Designing a nanobody against the RRM domain of yeast GBP2

The surface to be covered is made of two helices, a short strand and nearby loops, and it mixes charged side chains with greasy ones. It belongs to the RRM domain of GBP2, a serine/arginine-type shuttling mRNA binding protein from Saccharomyces cerevisiae. No experiment stands behind what follows: the structures and binding outcomes are all predictions.

Target sequence: FEVFIINLPYSMNWQSLKDMFKECGHVLRADVELDFNGFSRGFGSVIYPTEDEMIRAIDTFNGMEVEGRVLEVREGRF

Starting nanobody: QVQLVETGGGLVQAGGSLRLSCAASGSTSNIVFYGWFRQAPGKEREFVATIFSLSGLTYYADSVKGRFTISRDNGKNMVYLQMHSLKPEDTAIYYCAARDLNLPRSDSIYHYWGQGTQVTVSS

Predicted starting complex, target first:
């Protein structure tokens, strides 16, 4: 079950993203999209093993302010 | 239910230091993060700092970075805000807040709020 994160702080890497989203469940995978120079594009994804964990993560983090940016957190494509 | 009680406010001169404490009681095992907020007279409540329960990650408002530190006491259900280099513009009522993992959000991400503690910084 995939969660998409939009408007990530450019300073946030995949490890920080994973550590943050572990608060809501078991994180199978966390990724931050990078450009060809290796810089963050401000998008990320997190995969949970269950729908309940995914829903909990969306409910917890959507609209949260991190490093001056307001996160958008939503359901990804399956 | 969780109750939050702030202490440690007071009057301090500019350049001084103060430590605020937030005692959490009740069903605290489901708290995912704690935050500090402040509200000056005639202004909206603003974010100050947050700390995550599991990871220990911390985040700060730009206005307090390098001056304020949020921390937790392991196993004591205490959250602290250590304030250094205080300025008159830091004068406000400071509130502790918490997010419960198992409750649905409403208008606010935070479910629980303390009554606040006054911090006054004189010039």
């Amino acid at each position: 079950f995939e969660v998409f994160i939009i408007n990530l702080p450019y300073s946030m890497n995949w490890q920080s993203l994973k550590d943050m989203f572990k608060e809501c469940g078991h994180v199978l995978r966390a990724d931050v999209e990078l450009d060809f120079n290796g810089f963050s594009r401000g998008f990320g994804s997190v995969i949970y093993p269950t729908e309940d964990e995914m829903i909990r993560a969306i409910d917890t983090f959507n609209g949260m302010e991190v490093e001056g940016r307001v996160l958008e957190v939503r359901e990804g494509r399956f | 239910q969780v109750q939050l009680v702030e202490t440690g406010g007071g009057l301090v001169q500019a350049g001084g230091s103060l430590r605020l404490s937030c005692a959490a009681s009740g069903s605290t095992s489901n708290i995912v993060f704690y935050g500090w907020f402040r509200q000056a007279p005639g202004k909206e409540r603003e974010f100050v700092a947050t700390i995550f329960s599991l990871s220990g990650l911390t985040y700060y408002a730009d206005s307090v970075k390098g001056r304020f530190t949020i921390s937790r006491d392991n196993g004591k259900n205490m959250v602290y805000l250590q304030m250094h280099s205080l300025k008159p513009e830091d004068t406000a009522i400071y509130y502790c807040a918490a997010r419960d993992l198992n409750l649905p959000r409403s208008d606010s991400i935070y479910h629980y709020w303390g009554q606040g503690t006054q911090v006054t910084v004189s010039s």

Numbering runs sequentially along each chain, not by an antibody scheme. On the target, one helix supplies Asp19, Met20, Lys22, Glu23 and Cys24, the other Arg56, Asp59, Thr60 and Phe61, and the strand runs from Gly63 to Val66. Mutations are always in the binder. Each round alters the best design so far, called the template, beginning with the starting nanobody, which cannot be placed on the target with confidence.

1. Problem: How do S53V in CDR2 and I109P in CDR3 alter the predicted interaction? Solution: It is diminished, and the template stays. Valine removes a hydroxyl and proline constrains the backbone, but neither design has a reliable pose, so contacts cannot explain the drop.

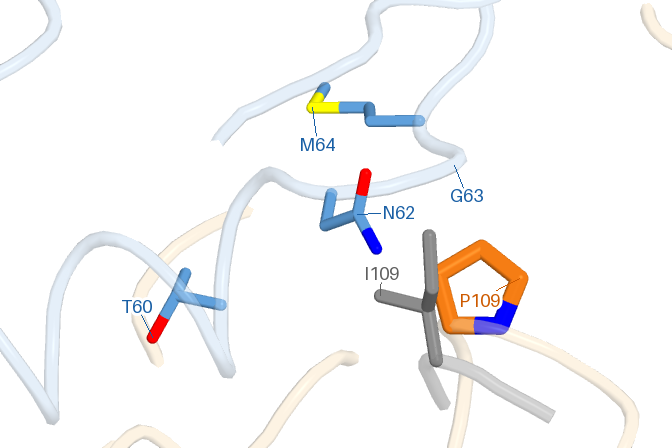
I109P near target Thr60, Asn62, Gly63 and Met64, with the old side chain gray, the new one orange and the target's residues blue. In every panel, a dashed line is a polar contact in that particular model; the text follows the consensus of the predictions, so the two can differ.

2. Problem: Where does the L54R variant land relative to the template? Solution: On par in predicted binding, and it is not kept. A long, positive side chain replaces a greasy one in CDR2, yet the placement remains uncertain, leaving no contacts to compare.

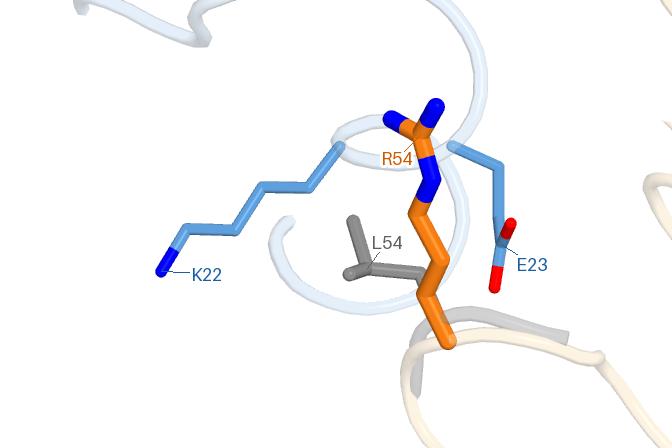
L54R beside target Lys22 and Glu23.

3. Problem: Assume N102Y and L103I are introduced in CDR3. Is binding predicted to drop? Solution: No, it is predicted to rise, and this becomes the template. A credible pose appears, with binder Tyr102 resting against target Arg56 and binder Ile103 just brushing target Asp59. An aromatic ring makes a good partner for arginine, which may help, though the two mutations are not tested apart.

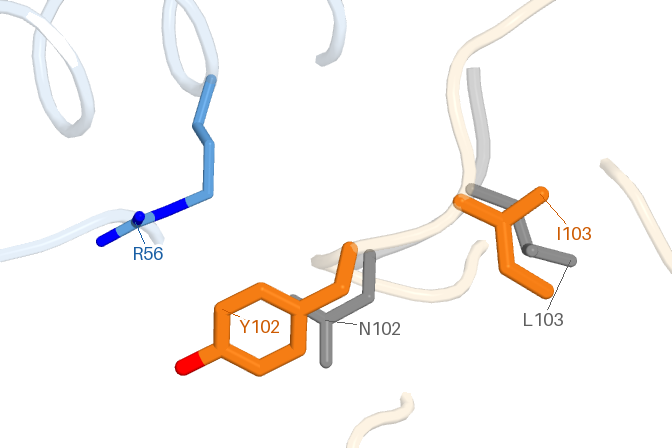
N102Y and L103I with target Arg56.

4. Problem: Is H111N likely to make the binder stickier? Solution: Yes, it is predicted to be stickier, and Asn111 is carried forward. Neither residue at this CDR3 position touches the target steadily. Elsewhere, the backbone of binder Ser53 gains a hydrogen bond to target Glu23, while binder Ile109 leaves target Gly63. The benefit is presumably indirect, perhaps through the shape of the loop.

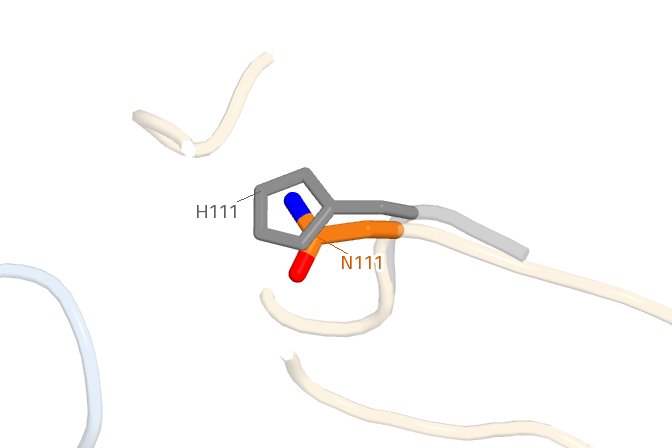
H111N, with no target residue close enough to be drawn.

5. Problem: How do F33Y in CDR1 and Y102Q in CDR3 alter the predicted interaction? Solution: It is greatly diminished, and both are dropped. In the template, binder Phe33 lies against target Thr60, Phe61 and Met64, and binder Tyr102 against target Arg56. The variant has no dependable pose. A hydroxyl pushed into a largely nonpolar patch could be responsible, as could losing the ring beside the arginine.

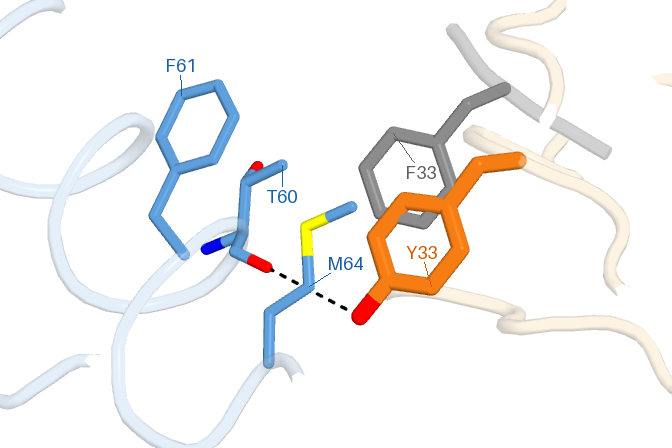
F33Y with target Thr60, Phe61 and Met64.

6. Problem: Where does the variant with S55H and I109D land relative to the template? Solution: Far below it in predicted binding, so the template stands. Binder Ser55 in CDR2 touches target Asp19 and hydrogen-bonds through its backbone to Glu23, while binder Ile109 touches target Met64. After mutation, the binder cannot be placed reliably. A charge against methionine is plausibly costly, though the bulkier histidine may also contribute.

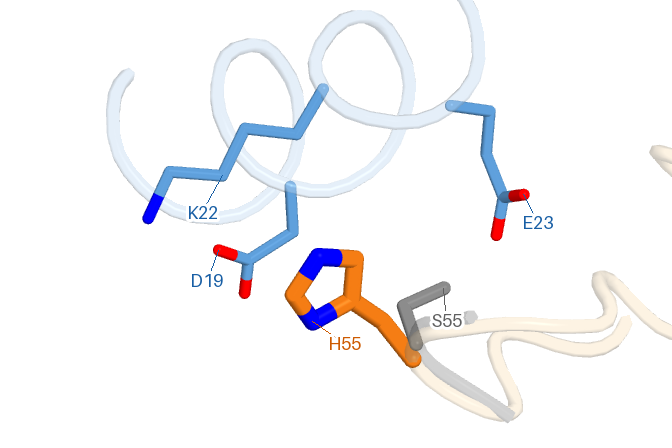
S55H with target Asp19, Lys22 and Glu23.

7. Problem: Assume S55Y and Y102G are introduced. Is binding predicted to drop? Solution: Yes, it is predicted to drop, and neither is kept. Binder Tyr55 still meets target Asp19 and adds a hydrogen bond to Lys22, but serine's backbone bond to Glu23 is gone. Binder Gly102, lacking a side chain, gives up target Arg56. The new bond apparently cannot repay these losses.

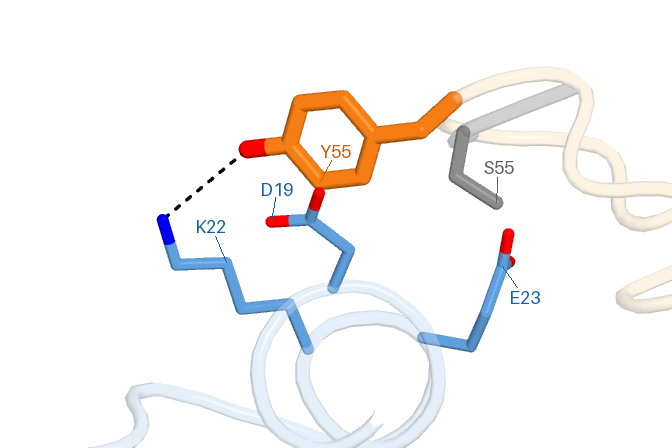
S55Y with target Asp19, Lys22 and Glu23.

8. Problem: Are F33W and Y110S likely to make the binder stickier? Solution: No, predicted binding is about unchanged, and the template stays. Binder Trp33 keeps target Met64 but loses Thr60 and Phe61. In CDR3, Ser110 gives up only tyrosine's faint touch on target Met64. Other contacts shuffle: binder Val32 reaches target Thr60, for example, while binder Phe52 leaves target Met20. Gains and losses may cancel.

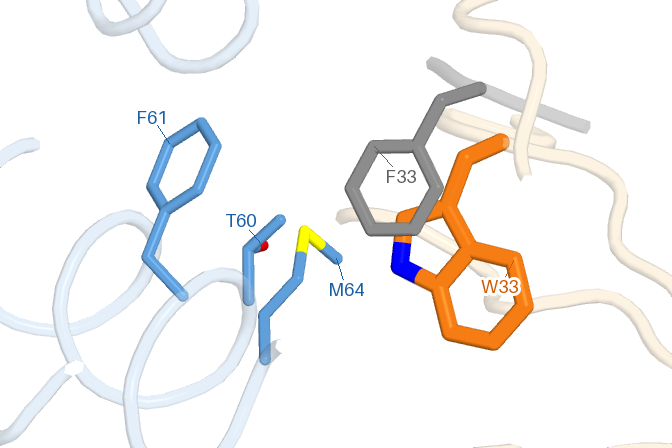
F33W with target Thr60, Phe61 and Met64.

9. Problem: How does R105I in CDR3 alter the predicted interaction? Solution: It is sharply diminished, and the mutation is discarded. Binder Arg105 lies along target Asp59, hydrogen-bonds to it through its own backbone, and also bonds to the backbone of target Asn62. With isoleucine, no trustworthy pose remains. That branched, nonpolar side chain cannot form hydrogen bonds, which probably suits this polar helix end poorly.

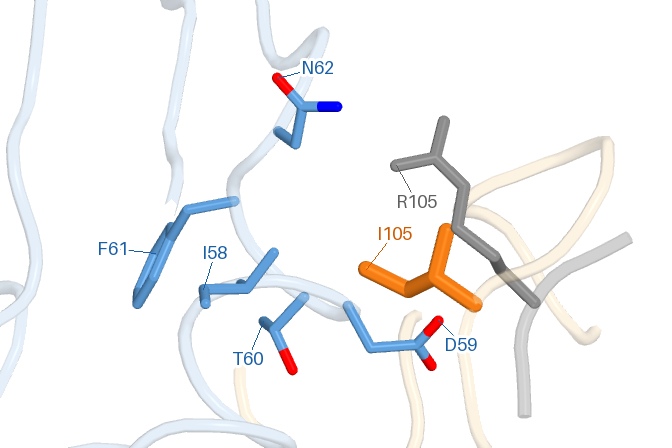
R105I laid onto the template's pose, with target Ile58 through Asn62.

10. Problem: Where does the variant with S55N and Y59M, both in CDR2, land relative to the template? Solution: Below it in predicted binding, so it is set aside. Binder Asn55 keeps the backbone bond to target Glu23 and adds one to the backbone of Asp19. Binder Tyr59 spans target Met12, Met20, Val66 and Glu67, whereas methionine reaches only Met20 and Val66. Binder Ser53 also loses its bond to target Glu23. Narrower coverage may contribute, but neither mutation is isolated.

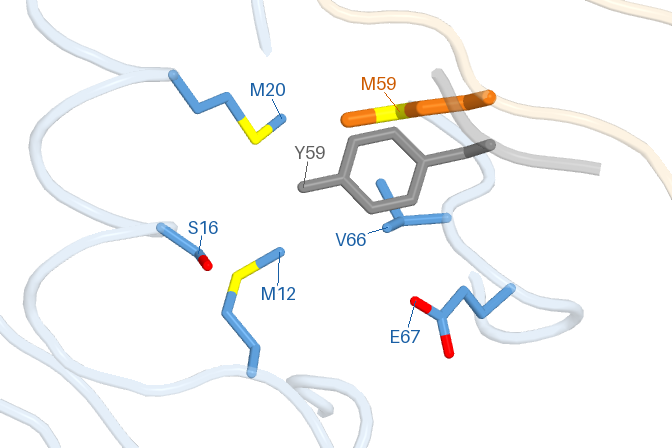
Y59M with target Met12, Ser16, Met20, Val66 and Glu67.

11. Problem: Assume L54V in CDR2 and L101I in CDR3 are introduced. Is binding predicted to drop? Solution: Yes, a drop is predicted, and the template keeps both leucines. Binder Val54 retains the backbone bond and contact with target Glu23 but no longer reaches Lys22. Binder Ile101 meets target Cys24 and Arg56, just as leucine does. Shorter reach at position 54 or a subtly poorer fit at 101 could be the cause.

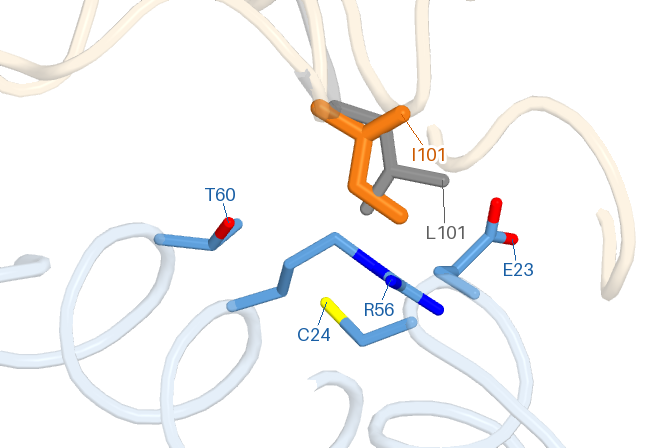
L101I with target Glu23, Cys24, Arg56 and Thr60.

12. Problem: Is R105Q likely to make the binder stickier? Solution: No, predicted binding stays about level, and arginine remains. Binder Gln105 keeps its backbone bond to target Asp59 and hydrogen-bonds to the backbones of Asp59 and Asn62, although binder Arg99 loses its bond to target Thr60. Set beside round 9, this suggests that position 105 needs a flexible hydrogen-bonding side chain more than a positive charge.

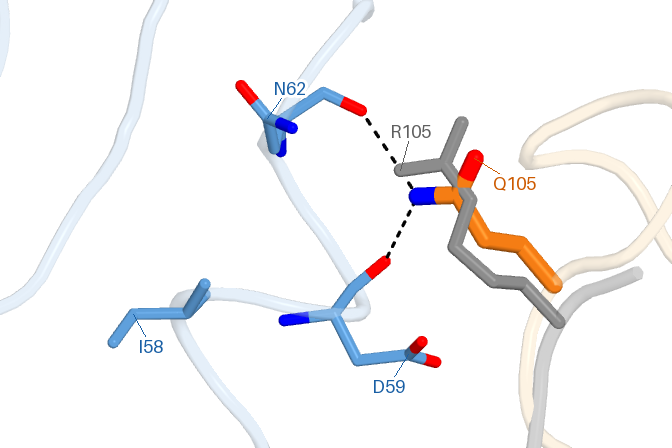
R105Q with target Ile58, Asp59 and Asn62.

13. Problem: How do V32H in CDR1 and S53N in CDR2 alter the predicted interaction? Solution: It is greatly diminished, and both are rejected. Binder Val32 sits against target Glu23, and the backbone of binder Ser53 bonds to it. Their larger replacements only graze that glutamate. Binder Thr50 and Tyr102 also lose target Met64 and Arg56, respectively. Crowding around the target's Glu23 may be shifting the whole binder.

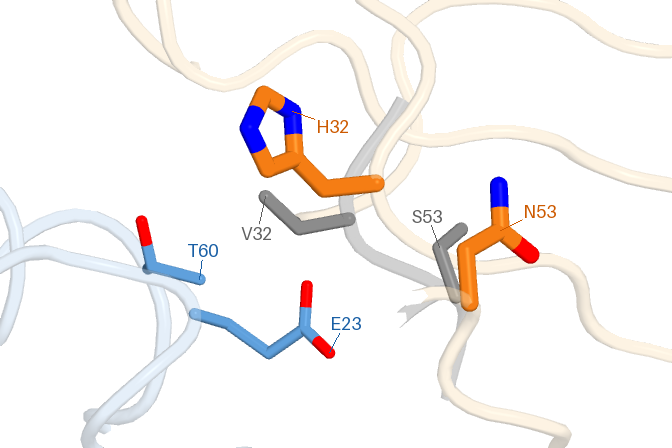
V32H and S53N with target Glu23 and Thr60.

14. Problem: Where does the variant with F33M and F52L land relative to the template? Solution: Above it in predicted binding, and it becomes the template. Binder Met33 keeps target Thr60 and Met64, and Leu52 in CDR2 keeps target Met20 and Glu23. Both lose target Phe61, and Leu52 also leaves Met64. Meanwhile binder Ser55 adds a hydrogen bond to target Glu23 as binder Ser53 loses one, binder Tyr59 moves from target Met20 to Met64, and binder Arg99 reaches target Asp59. Slimmer nonpolar side chains may let the loops settle better, but the credit belongs to the pair.

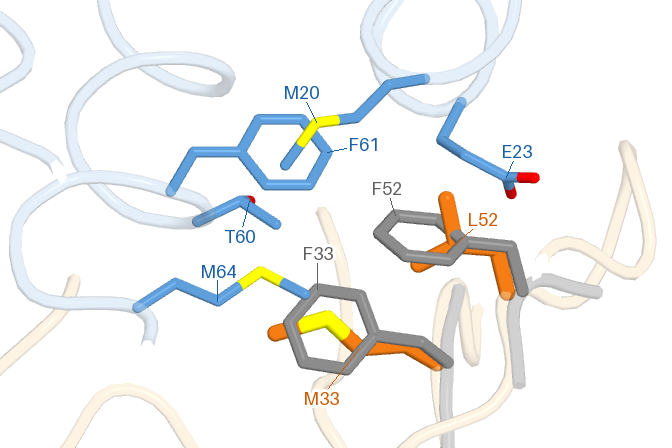
F52L and F33M with target Met20, Glu23, Thr60, Phe61 and Met64.

15. Problem: Assume L54K in CDR2 and R99H in CDR3 are introduced. Is binding predicted to drop? Solution: Yes, it is expected to fall, and neither is adopted. Binder Lys54 keeps the backbone bond to target Glu23 and leans on that residue, but loses leucine's contact with Lys22. Binder His99 still bonds to target Thr60 but loses Asp59. Giving up a long, positive side chain beside that aspartate may cost more than lysine gains beside the glutamate.

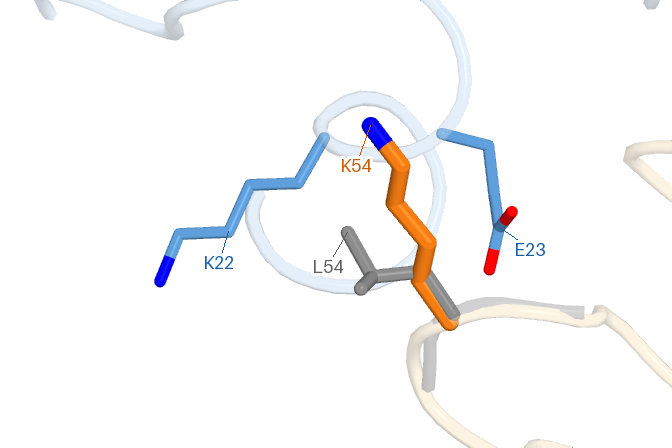
L54K with target Lys22 and Glu23.

16. Problem: Are S55G and L101A likely to make the binder stickier? Solution: No, it is predicted to be less sticky, and the template stands. Binder Gly55 preserves the backbone bond to target Glu23 but lacks serine's side-chain bond. Binder Ala101 loses target Cys24 and only skims Arg56 and Thr60. Both mutations trim away contacting atoms, and a regained bond from binder Ser53 to target Glu23 seems insufficient compensation.

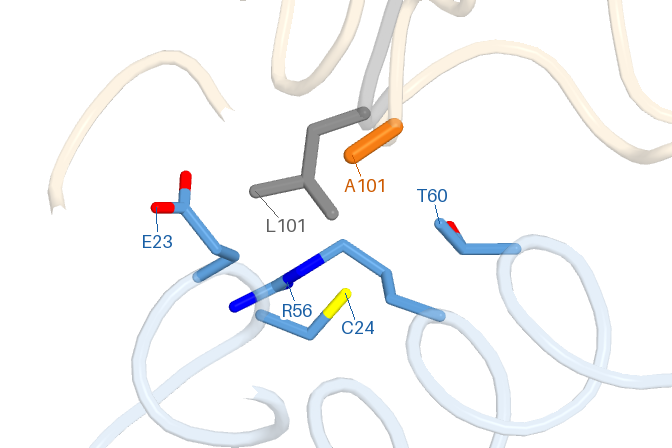
L101A with target Glu23, Cys24, Arg56 and Thr60.

17. Problem: How do L52H and I109N alter the predicted interaction? Solution: It is severely diminished, and both are dropped. Binder Leu52 meets target Met20 and Glu23, and binder Ile109 now covers target Thr60, Gly63 and Met64. The variant's placement is unreliable. Each mutation puts a polar group beside a target methionine, where it would probably shed water without finding a good partner.

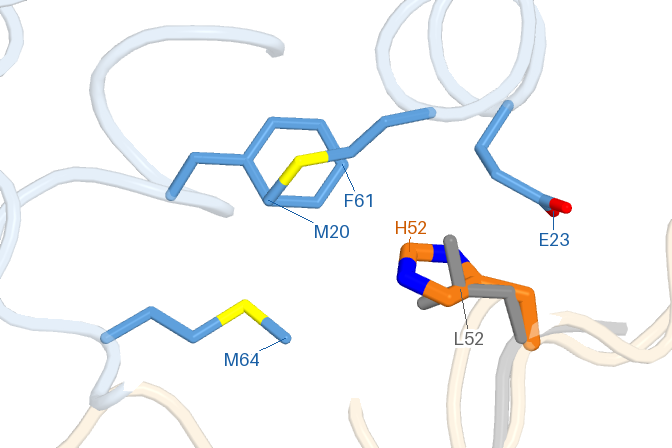
L52H laid onto the template's pose, with target Met20, Glu23, Phe61 and Met64.

18. Problem: Where does the variant with R105I and I109M land relative to the template? Solution: Far below it in predicted binding, so nothing is carried forward. No credible pose survives to show binder Arg105's bonds to target Asp59 and Asn62, or binder Ile109's contacts along the strand, being replaced. R105I alone has a similar effect in round 9, so this says little about methionine at 109.

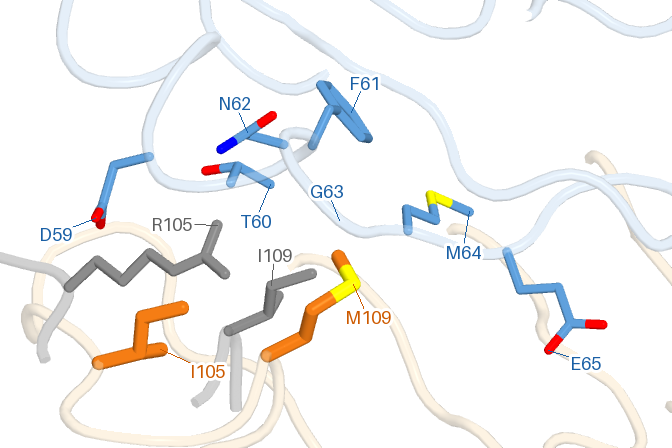
I109M and R105I with target Asp59 through Glu65.

19. Problem: Assume L52F and I109L are introduced. Is binding predicted to drop? Solution: Yes, it is predicted to drop steeply, and the template stays. The restored binder Phe52 touches target Glu23, Phe61 and Met64 but not Met20, while binder Tyr59 moves back from target Met64 to Met20. Binder Leu109 holds only target Met64, losing Thr60 and Gly63. Both positions remain nonpolar, so shape seems to matter, at one site or both.

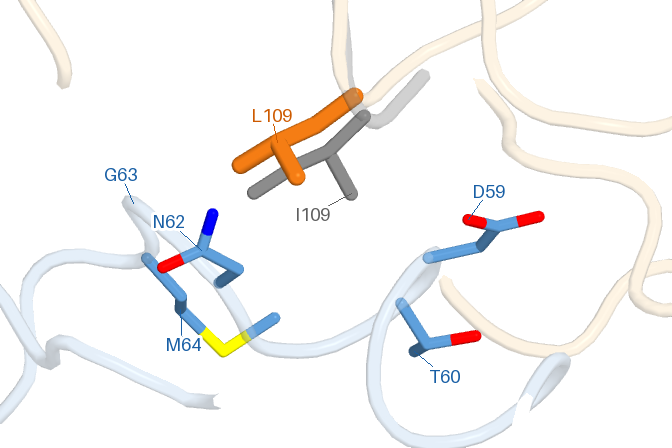
I109L with target Asp59, Thr60, Asn62, Gly63 and Met64.

The best design overall is the template from round 14, carrying F33M, F52L, N102Y, L103I and H111N. Its predicted binding is far better than the start's, and its modelled interface is moderately confident.

Final nanobody: QVQLVETGGGLVQAGGSLRLSCAASGSTSNIVMYGWFRQAPGKEREFVATILSLSGLTYYADSVKGRFTISRDNGKNMVYLQMHSLKPEDTAIYYCAARDLYIPRSDSIYNYWGQGTQVTVSS

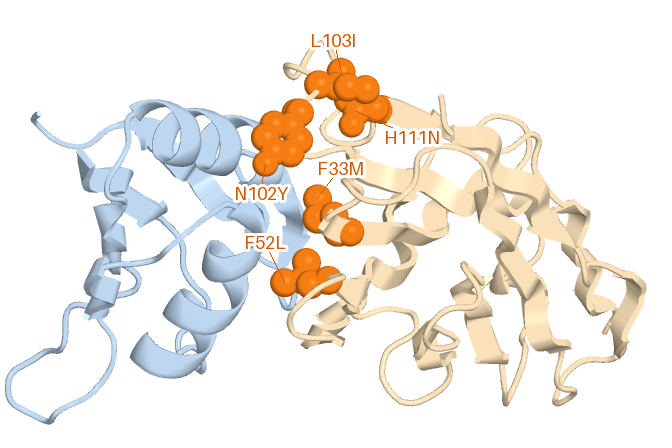
The whole final complex, with the target pale blue, the binder pale orange and side chains that differ from the start as orange spheres.

What does this target want from a binder? Over its Met20 and Met64, the predictions favor well-fitted nonpolar side chains: binder Met33, Leu52, Leu57 and Ile109, with Tyr59 covering target Met64 and Val66. Around target Glu23, they favor compact residues at binder positions 32, 53 and 55, with hydrogen bonds from the backbones of binder Leu54 and Ser55 and from that serine's hydroxyl.

Along the other helix, they favor binder Leu101 and Tyr102 against target Arg56, and binder Arg99 beside target Asp59 and Thr60. Binder position 105 does best with a long hydrogen-bonding side chain, arginine or glutamine, reaching the backbone of target Asn62. Away from the contacts, asparagine is preferred to histidine at binder position 111.

The clearest thing to avoid is isoleucine at binder position 105. The predictions also disfavor polar groups against the target's methionines, added bulk around its Glu23, and trimming binder positions 101 and 102, though these lessons come from paired mutations and are less certain.